The target is a DUF2190 family protein, and the sequence shown may be only one domain of it: MAKNQRYTHNRHISLTAPAGGAVSGNPYKIGQYVGVAQTSAAAGEKFTLWLDGSYDLTVTGTLTEGQAVYITGANALTATATGNYPFGVANAAKGTGSGVVEVAPFGKITNTAAL
The starting binder is a minibinder of 65 residues: QRFFFYRYFNKKTVKQIWDVIDFGKKNNISVYDAYRVVLDVLRNNGYKVKKIRKQIYREIKRELA

Backbone model:
Amino acid sequence: MAKNQRYTHNRHISLTAPAGGAVSGNPYKIGQYVGVAQTSAAAGEKFTLWLDGSYDLTVTGTLTEGQAVYITGANALTATATGNYPFGVANAAKGTGSGVVEVAPFGKITNTAAL
Amino acid sequence: QRFFFYRYFNKKTVKQIWDVIDFGKKNNISVYDAYRVVLDVLRNNGYKVKKIRKQIYREIKRELA
């Protein structure tokens, strides 16, 4: 183990809640982090974003198992890539419209601009 | 026990601690990861808890058991 290692795993991170705050159980993109809030906090206060695992999340659009899921500027999940950022993958298929599906967040993304 | 955290921390902080524990039960996270997040919550709310860290860990372990 390198002497400068702080944690062996980076599964969660304390971050500043965005405008509108953070609600436990909801997905968020904070800079290059994508994940699910473990704690709730008011805007500007610290909350914990969980970067791995899988979660039952509301997604708009048709998905097949293993398909990429995207996040909008308003932190809504969608099957639509254009205009949005990568969020994770669907662990199961989902029909049309808005509905709950198991999603696994990527945790960290390289995209600095929407697709 | 639910009363343990109220002995040391304000209502806002205790609510956040219970968010961590409830999330941990629902998502089957490790006792260690829950403990780390609780320590972050406490630090972010201005608490220094070095002297009660073992009691905090034990309480989290009991709740997640």
């Amino acid at each position: 183990m390198a002497k400068n290692q702080r944690y062996t795993h980076n599964r969660h991170i304390s971050l500043t809640a965005p405008a509108g705050g953070a609600v436990s159980g909801n997905p968020y993109k904070i800079g290059q982090y994508v994940g699910v809030a473990q704690t709730s906090a008011a805007a500007g206060e610290k909350f914990t974003l969980w970067l791995d695992g899988s979660y039952d999340l509301t997604v708009t659009g048709t998905l097949t198992e293993g398909q990429a899921v995207y996040i909008t500027g308003a932190n809504a999940l969608t099957a639509t890539a254009t205009g949005n950022y990568p969020f994770g993958v669907a662990n199961a298929a989902k029909g049309t419209g808005s509905g709950v599906v198991e999603v696994a967040p990527f945790g960290k993304i390289t995209n600095t601009a929407a697709l | 026990q639910r009363f343990f955290f109220y002995r040391y921390f304000n209502k806002k902080t205790v609510k956040q601690i219970w968010d961590v524990i409830d999330f941990g039960k629902k998502n089957n996270i490790s006792v260690y990861d829950a403990y780390r997040v609780v320590l972050d919550v406490l630090r972010n709310n201005g608490y220094k808890v070095k002297k009660i860290r073992k009691q905090i860990y034990r309480e989290i372990k009991r709740e997640l058991a």

The site was a mixed surface of strands and loops on the target. It offered aromatic residues in Tyr7, Trp50 and Tyr55, small hydrophobic ones in Val36 and Ala37, and a polar loop running through Gln38, Thr39 and Ser40. Charge came from Arg11, Glu45, Lys46 and Asp56, with His12 and Ser14 close by. Nothing here was tested at the bench: a model predicted the structures, and its own rating of each interface decided how every change was called.

Trial 1 was the substitution R36V, on the binder's helix 3. It gave us the target bound by the R36V variant, which was predicted to associate about as readily as the starting design. The start had no reliably placed pose, so we could not say what Arg36 had been touching. In the variant, Val36 rested against the target's Tyr7 and His12. Valine gives up arginine's charge and length, so perhaps this spot needed neither. The starting design was kept.

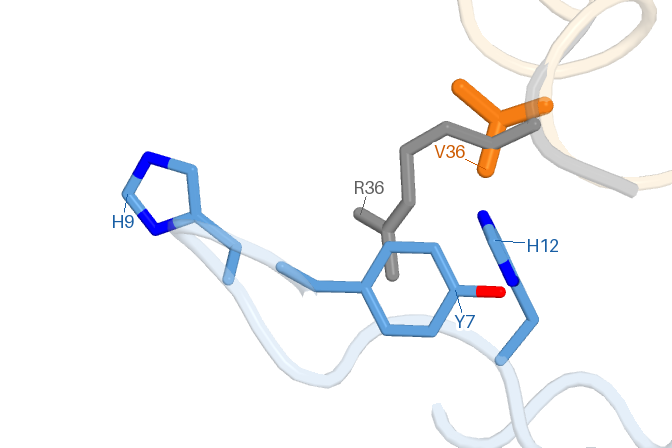
Close-up of R36V, with the old side chain in gray, the new one in orange and the target's Tyr7, His9 and His12 in blue. Each close-up shows one of several predicted models, with close polar atoms joined by dashes; only those that persist from model to model count as bonds in the text.

Trial 2 was the substitution F23A, on helix 2. With F23A, binding was predicted to weaken. Neither the old residue nor the new one had a dependable pose, so the contacts could not explain the result. What we can say is that alanine removes a large aromatic side chain, and the loss of that hydrophobic bulk is a reasonable suspect. The starting design stayed in place.

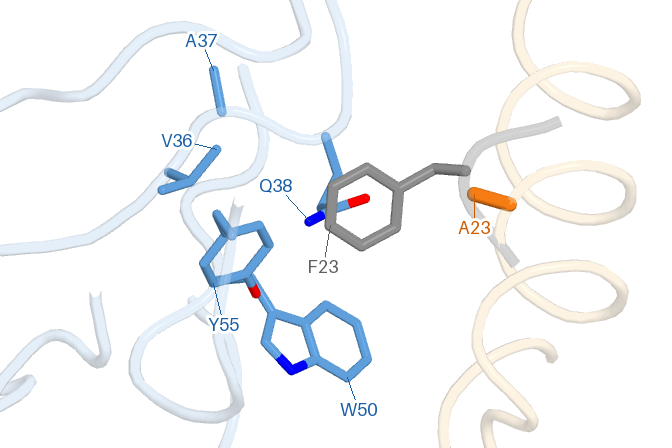
Close-up of F23A, with the target's Val36, Ala37, Gln38, Trp50 and Tyr55 drawn.

Trial 3 was the substitution N44K, on helix 3. With N44K, this binder was predicted to grip the target worse. Again there was no trustworthy pose on either side of the change, so the contacts were silent. Lysine brings a positive charge where asparagine had none, and that may have been unwelcome near the target's Lys46. The starting design was still the one to beat.

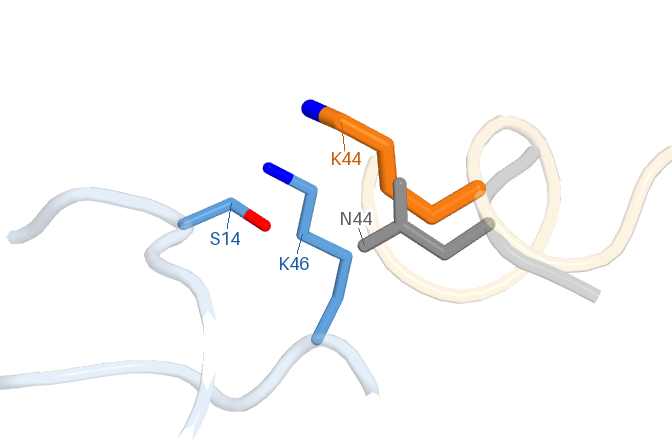
Close-up of N44K, with the target's Ser14 and Lys46 drawn.

Trial 4 was the substitution D19E, on helix 2. In our computational screen, D19E was predicted to strengthen binding. Asp19 had no settled pose to compare against. Glu19 lay against the target's Thr39 and Ser40, and its side chain hydrogen-bonded both to Ser40's side chain and to Ser40's backbone. Both residues are acidic, so the extra length of glutamate may have helped in this version of the binder. D19E was carried forward as the best design so far.

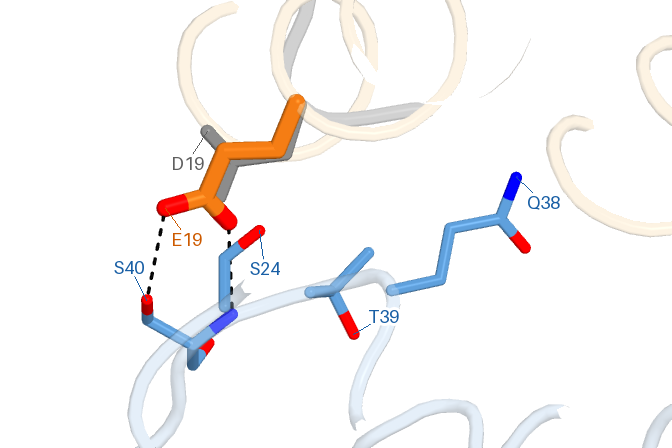
Close-up of D19E, with the target's Ser24, Gln38, Thr39 and Ser40 drawn.

Trial 5 was the substitution V37L, on helix 3. It gave us the target bound by the V37L variant, which was predicted to associate far less readily than the best design so far. Val37 had been nestled against the target's His12, Gln38 and Thr48. With Leu37, the confident pose disappeared. Leucine is just as greasy but larger, so a lack of spare room is a fair inference. The design carrying D19E was kept.

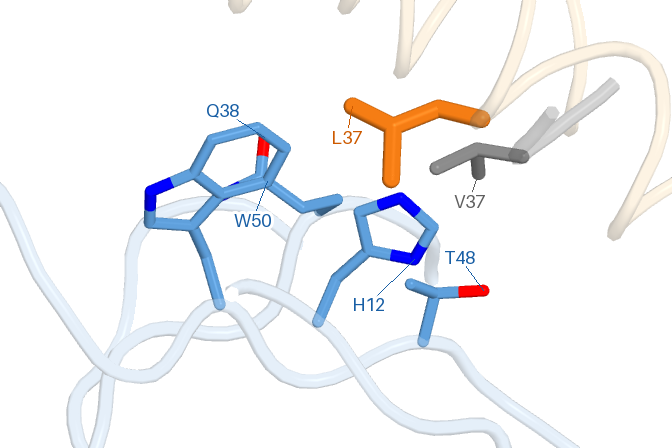
Close-up of V37L, with the target's His12, Gln38, Thr48 and Trp50 drawn.

Trial 6 was the substitution N44K once more, this time in the design carrying D19E. With N44K, binding was predicted to weaken greatly. Now we could see the old contacts: Asn44 hydrogen-bonded to the target's Ser14 and sat against its Lys46. Lys44 had no reliable placement at all. Two positive charges side by side would tend to repel, which fits this result and the earlier one. N44K was dropped again.

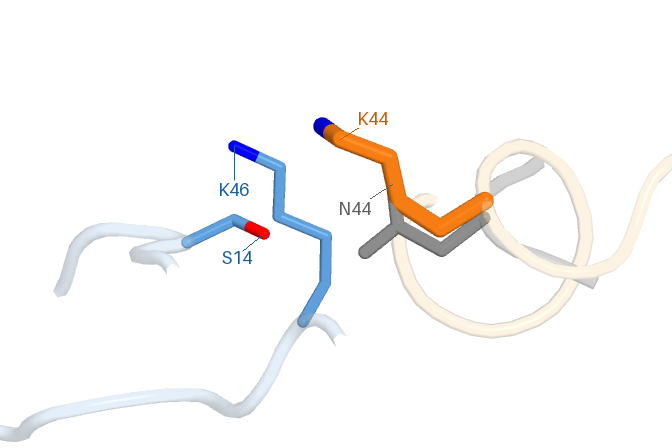
Close-up of N44K in the design carrying D19E, with the target's Ser14 and Lys46 drawn.

Trial 7 was the substitution E19Y, on helix 2. With E19Y, this binder was predicted to grip the target far worse. Glu19 had been touching Thr39 and Ser40 on the target and hydrogen-bonding to Ser40 twice over, through side chain and backbone. Tyr19 left no pose we could trust. Tyrosine is bulky and has no acidic group, and this polar loop may have missed the acid. Glu19 stayed.

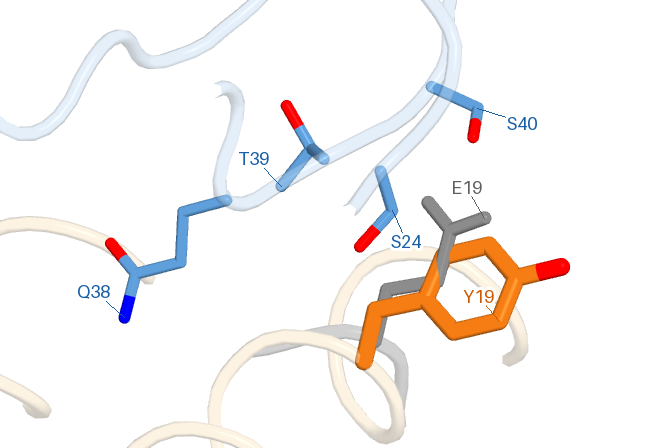
Close-up of E19Y, with the target's Ser24, Gln38, Thr39 and Ser40 drawn.

Trial 8 was the substitution D40E, on helix 3. In our computational screen, D40E was predicted to leave binding about unchanged. Asp40 had made no lasting contact with the target. Glu40 reached Tyr7, His12, Ser14 and Thr48, but only lightly. Meanwhile the binder's Asp33 lost its hydrogen bond to His12 and its packing there. Faint new contacts may simply have offset that loss. The best design so far kept Asp40.

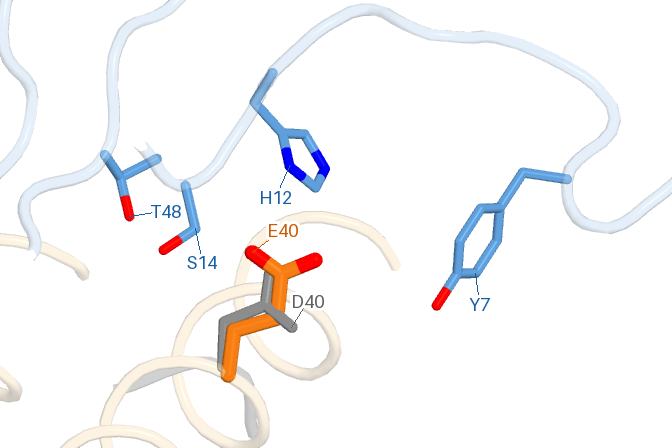
Close-up of D40E, with the target's Tyr7, His12, Ser14 and Thr48 drawn.

Trial 9 was the substitution G24S, on helix 2. It gave us the target bound by the G24S variant, which was predicted to associate more readily than the best design so far. Gly24 has no side chain, and it had no steady contact with the target. The binder's new Ser24 hydrogen-bonded to the target's Gln38, and next door the binder's Phe23 now packed on Val36 and Ala37. A small polar group facing a polar glutamine is a sensible match. G24S joined D19E in the best design so far.

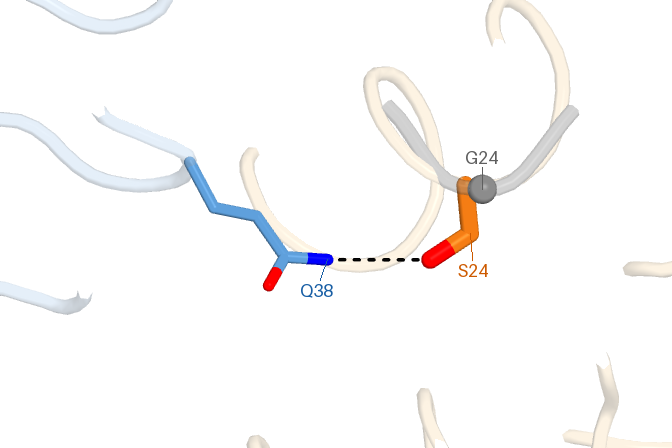
Close-up of G24S, with the target's Gln38 drawn.

Trial 10 was the substitution F23N, on helix 2. With F23N, binding was predicted to weaken greatly. Phe23 had been buried among the target's Val36, Ala37, Gln38, Trp50 and Tyr55. With Asn23, no confident pose remained. Asparagine is smaller and polar, a poor replacement for a ring in mostly hydrophobic company. Phe23 stayed.

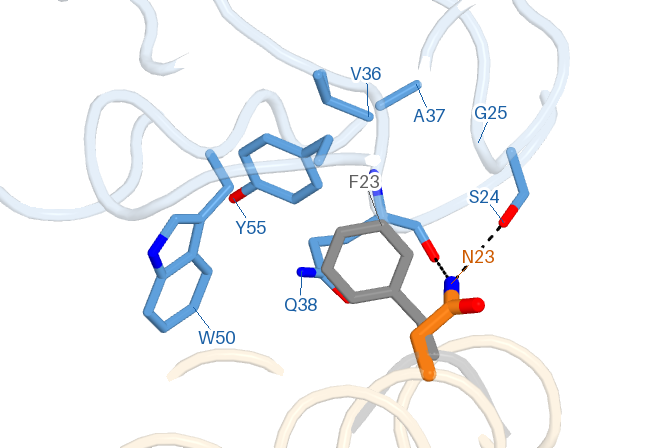
Close-up of F23N, with the target's Ser24, Gly25, Val36, Ala37, Gln38, Trp50 and Tyr55 drawn.

Trial 11 was the substitution N27Y, near the end of helix 2. With N27Y, this binder was predicted to grip the target far better. Asn27 had already been resting on the target's Tyr55. Tyr27 kept that contact, and its side chain added a hydrogen bond to the backbone of Asp56. Tyrosine offers both an aromatic ring for Tyr55 and a polar hydroxyl, which probably suits this corner. N27Y was carried forward with D19E and G24S.

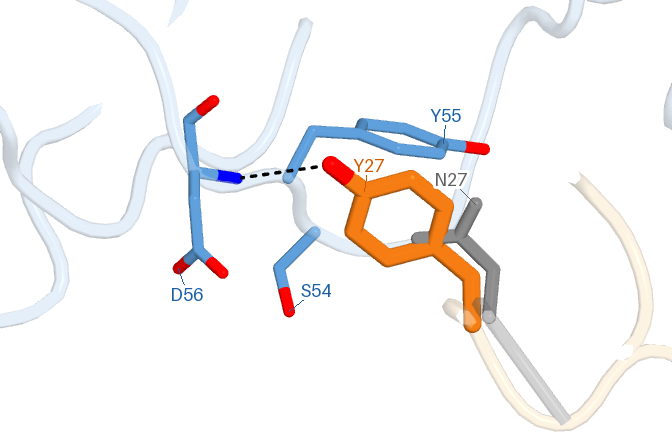
Close-up of N27Y, with the target's Ser54, Tyr55 and Asp56 drawn.

Trial 12 was the substitution D33M, on helix 3. In our computational screen, D33M was predicted to leave binding about unchanged. Asp33 had formed a salt bridge with the target's Arg11 and packed on Trp50. Met33 kept Trp50 but could not keep the salt bridge, having no charge. Its greasier side chain may have made up the difference against the tryptophan. The best design so far kept Asp33.

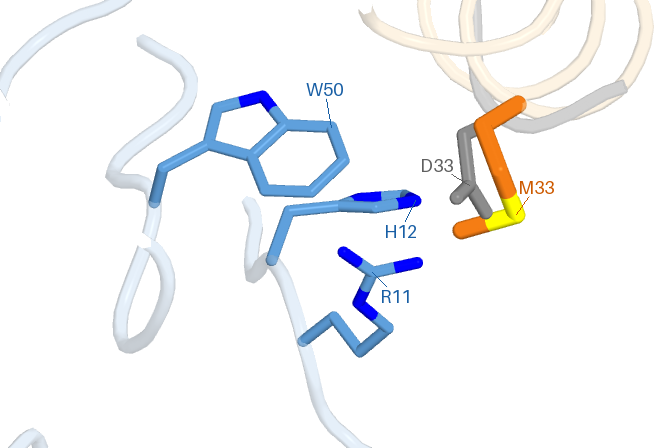
Close-up of D33M, with the target's Arg11, His12 and Trp50 drawn.

Trial 13 was the substitution E19T, on helix 2. It gave us the target bound by the E19T variant, which was predicted to associate far less readily than the best design so far. By now Glu19 touched the target's Ser24 as well as Thr39 and Ser40, with both hydrogen bonds to Ser40 intact. Thr19 had no dependable pose. Threonine is polar but short and uncharged, so polarity alone was apparently not enough. Glu19 stayed.

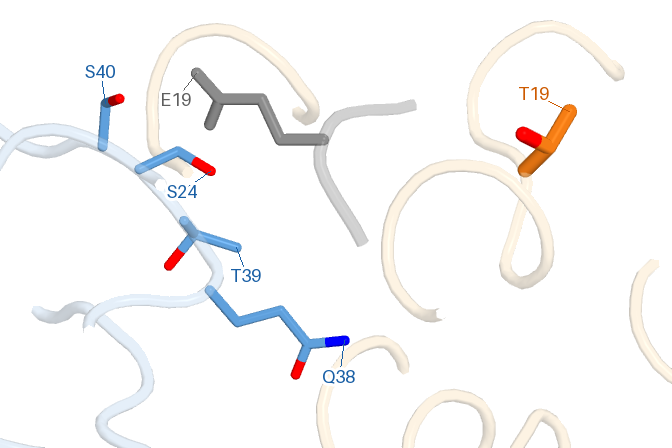
Close-up of E19T, the variant laid onto the earlier design's pose, with the target's Ser24, Gln38, Thr39 and Ser40 drawn.

Trial 14 was the substitution E19D, at the same position. With E19D, binding was predicted to hold about steady. Asp19 still touched Thr39 and still hydrogen-bonded to Ser40's backbone, though it gave up the contact with the target's Ser24 and the bond to Ser40's side chain. The acidic group survived the change, which may be why so little was lost. The best design so far kept Glu19.

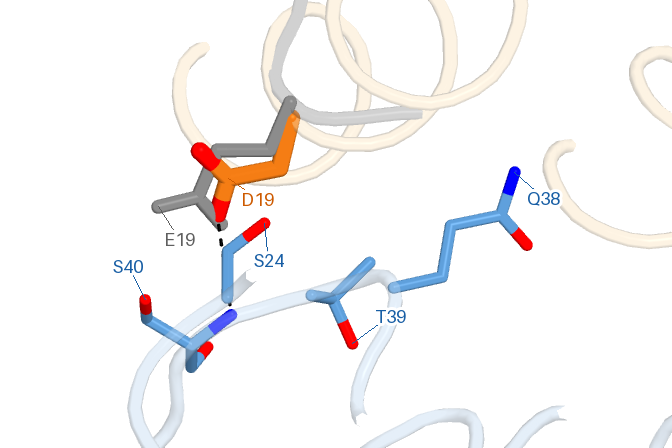
Close-up of E19D, with the target's Ser24, Gln38, Thr39 and Ser40 drawn.

Trial 15 was the substitution V37H, on helix 3. With V37H, this binder was predicted to grip the target far worse. Val37 had kept its place against His12, Gln38 and Thr48. His37 left no confident pose. Histidine is both larger and more polar than valine, and either could have hurt. Val37 stayed.

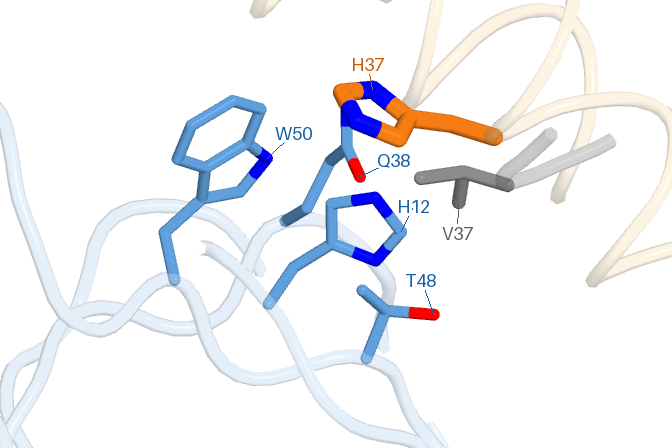
Close-up of V37H, with the target's His12, Gln38, Thr48 and Trp50 drawn.

Trial 16 was the substitution F23M, on helix 2. In our computational screen, F23M was predicted to weaken binding greatly. Met23 still touched Gln38 and Tyr55 and picked up Gly25, but it lost Val36, Ala37 and Trp50. Elsewhere, the binder's Gln16 gained Thr39 and its Asp40 a hydrogen bond to His12, while the backbone of Val20 lost its hydrogen bond to Gln38. Methionine is hydrophobic but not aromatic, so the ring itself seems to have mattered. Phe23 stayed.

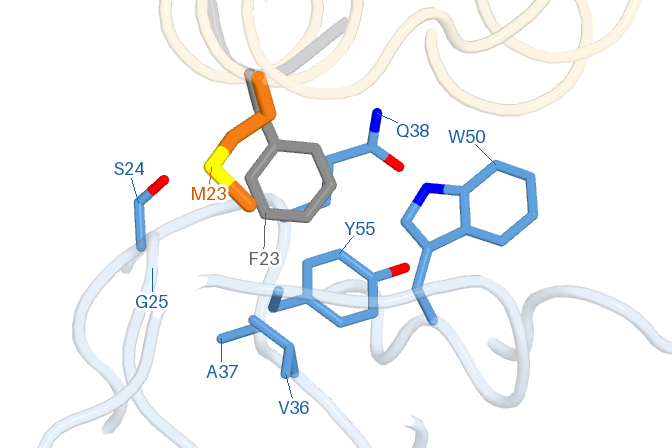
Close-up of F23M, with the target's Ser24, Gly25, Val36, Ala37, Gln38, Trp50 and Tyr55 drawn.

That left the design from trial 11, D19E/G24S/N27Y, as the overall best, predicted to bind far better than the start: QRFFFYRYFNKKTVKQIWEVIDFSKKYNISVYDAYRVVLDVLRNNGYKVKKIRKQIYREIKRELA

Its modelled pose was a confident one. Besides the contacts we have followed, the binder's Lys12 formed a salt bridge with Glu45, the side chain of Gln16 hydrogen-bonded to the backbone of Ser40, and Ile29 packed on Trp50. No trial changed those three, so their worth is untested.

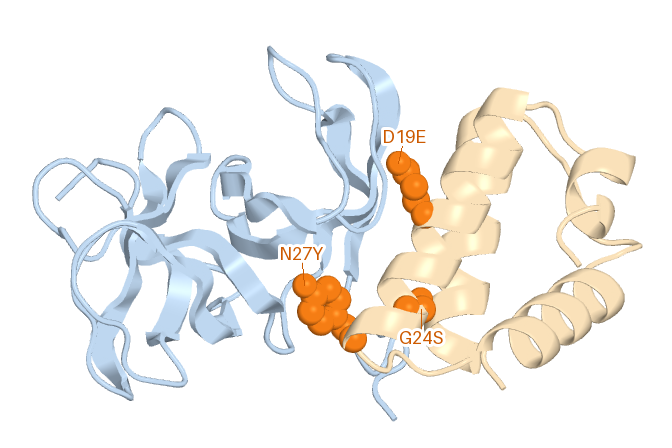
The whole final complex, with the target in pale blue, the binder in pale orange and the side chains that differ from the start as orange spheres.

So what did this target want from a binder? The predictions favored an aromatic ring at position 23, set among Val36, Ala37, Trp50 and Tyr55; alanine, asparagine and methionine all fell short. They favored an acid at 19, facing Thr39 and Ser40. Glutamate beat aspartate in the starting design but only matched it later, so the charge looks more important than the length, while tyrosine and threonine both failed. At 27 they favored tyrosine, against Tyr55 and the backbone of Asp56, and at 24 a small polar serine, beside Gln38.

On helix 3, they favored keeping valine at 37, where leucine and histidine were both costly, and an uncharged asparagine at 44, where lysine near Lys46 lost out twice. Positions 33, 36 and 40 were more forgiving of the single changes tried, though 36 was tested only before there was a clear pose. The things to avoid, then, are extra bulk at 37, positive charge at 44, and the loss of the ring at 23 or the acid at 19.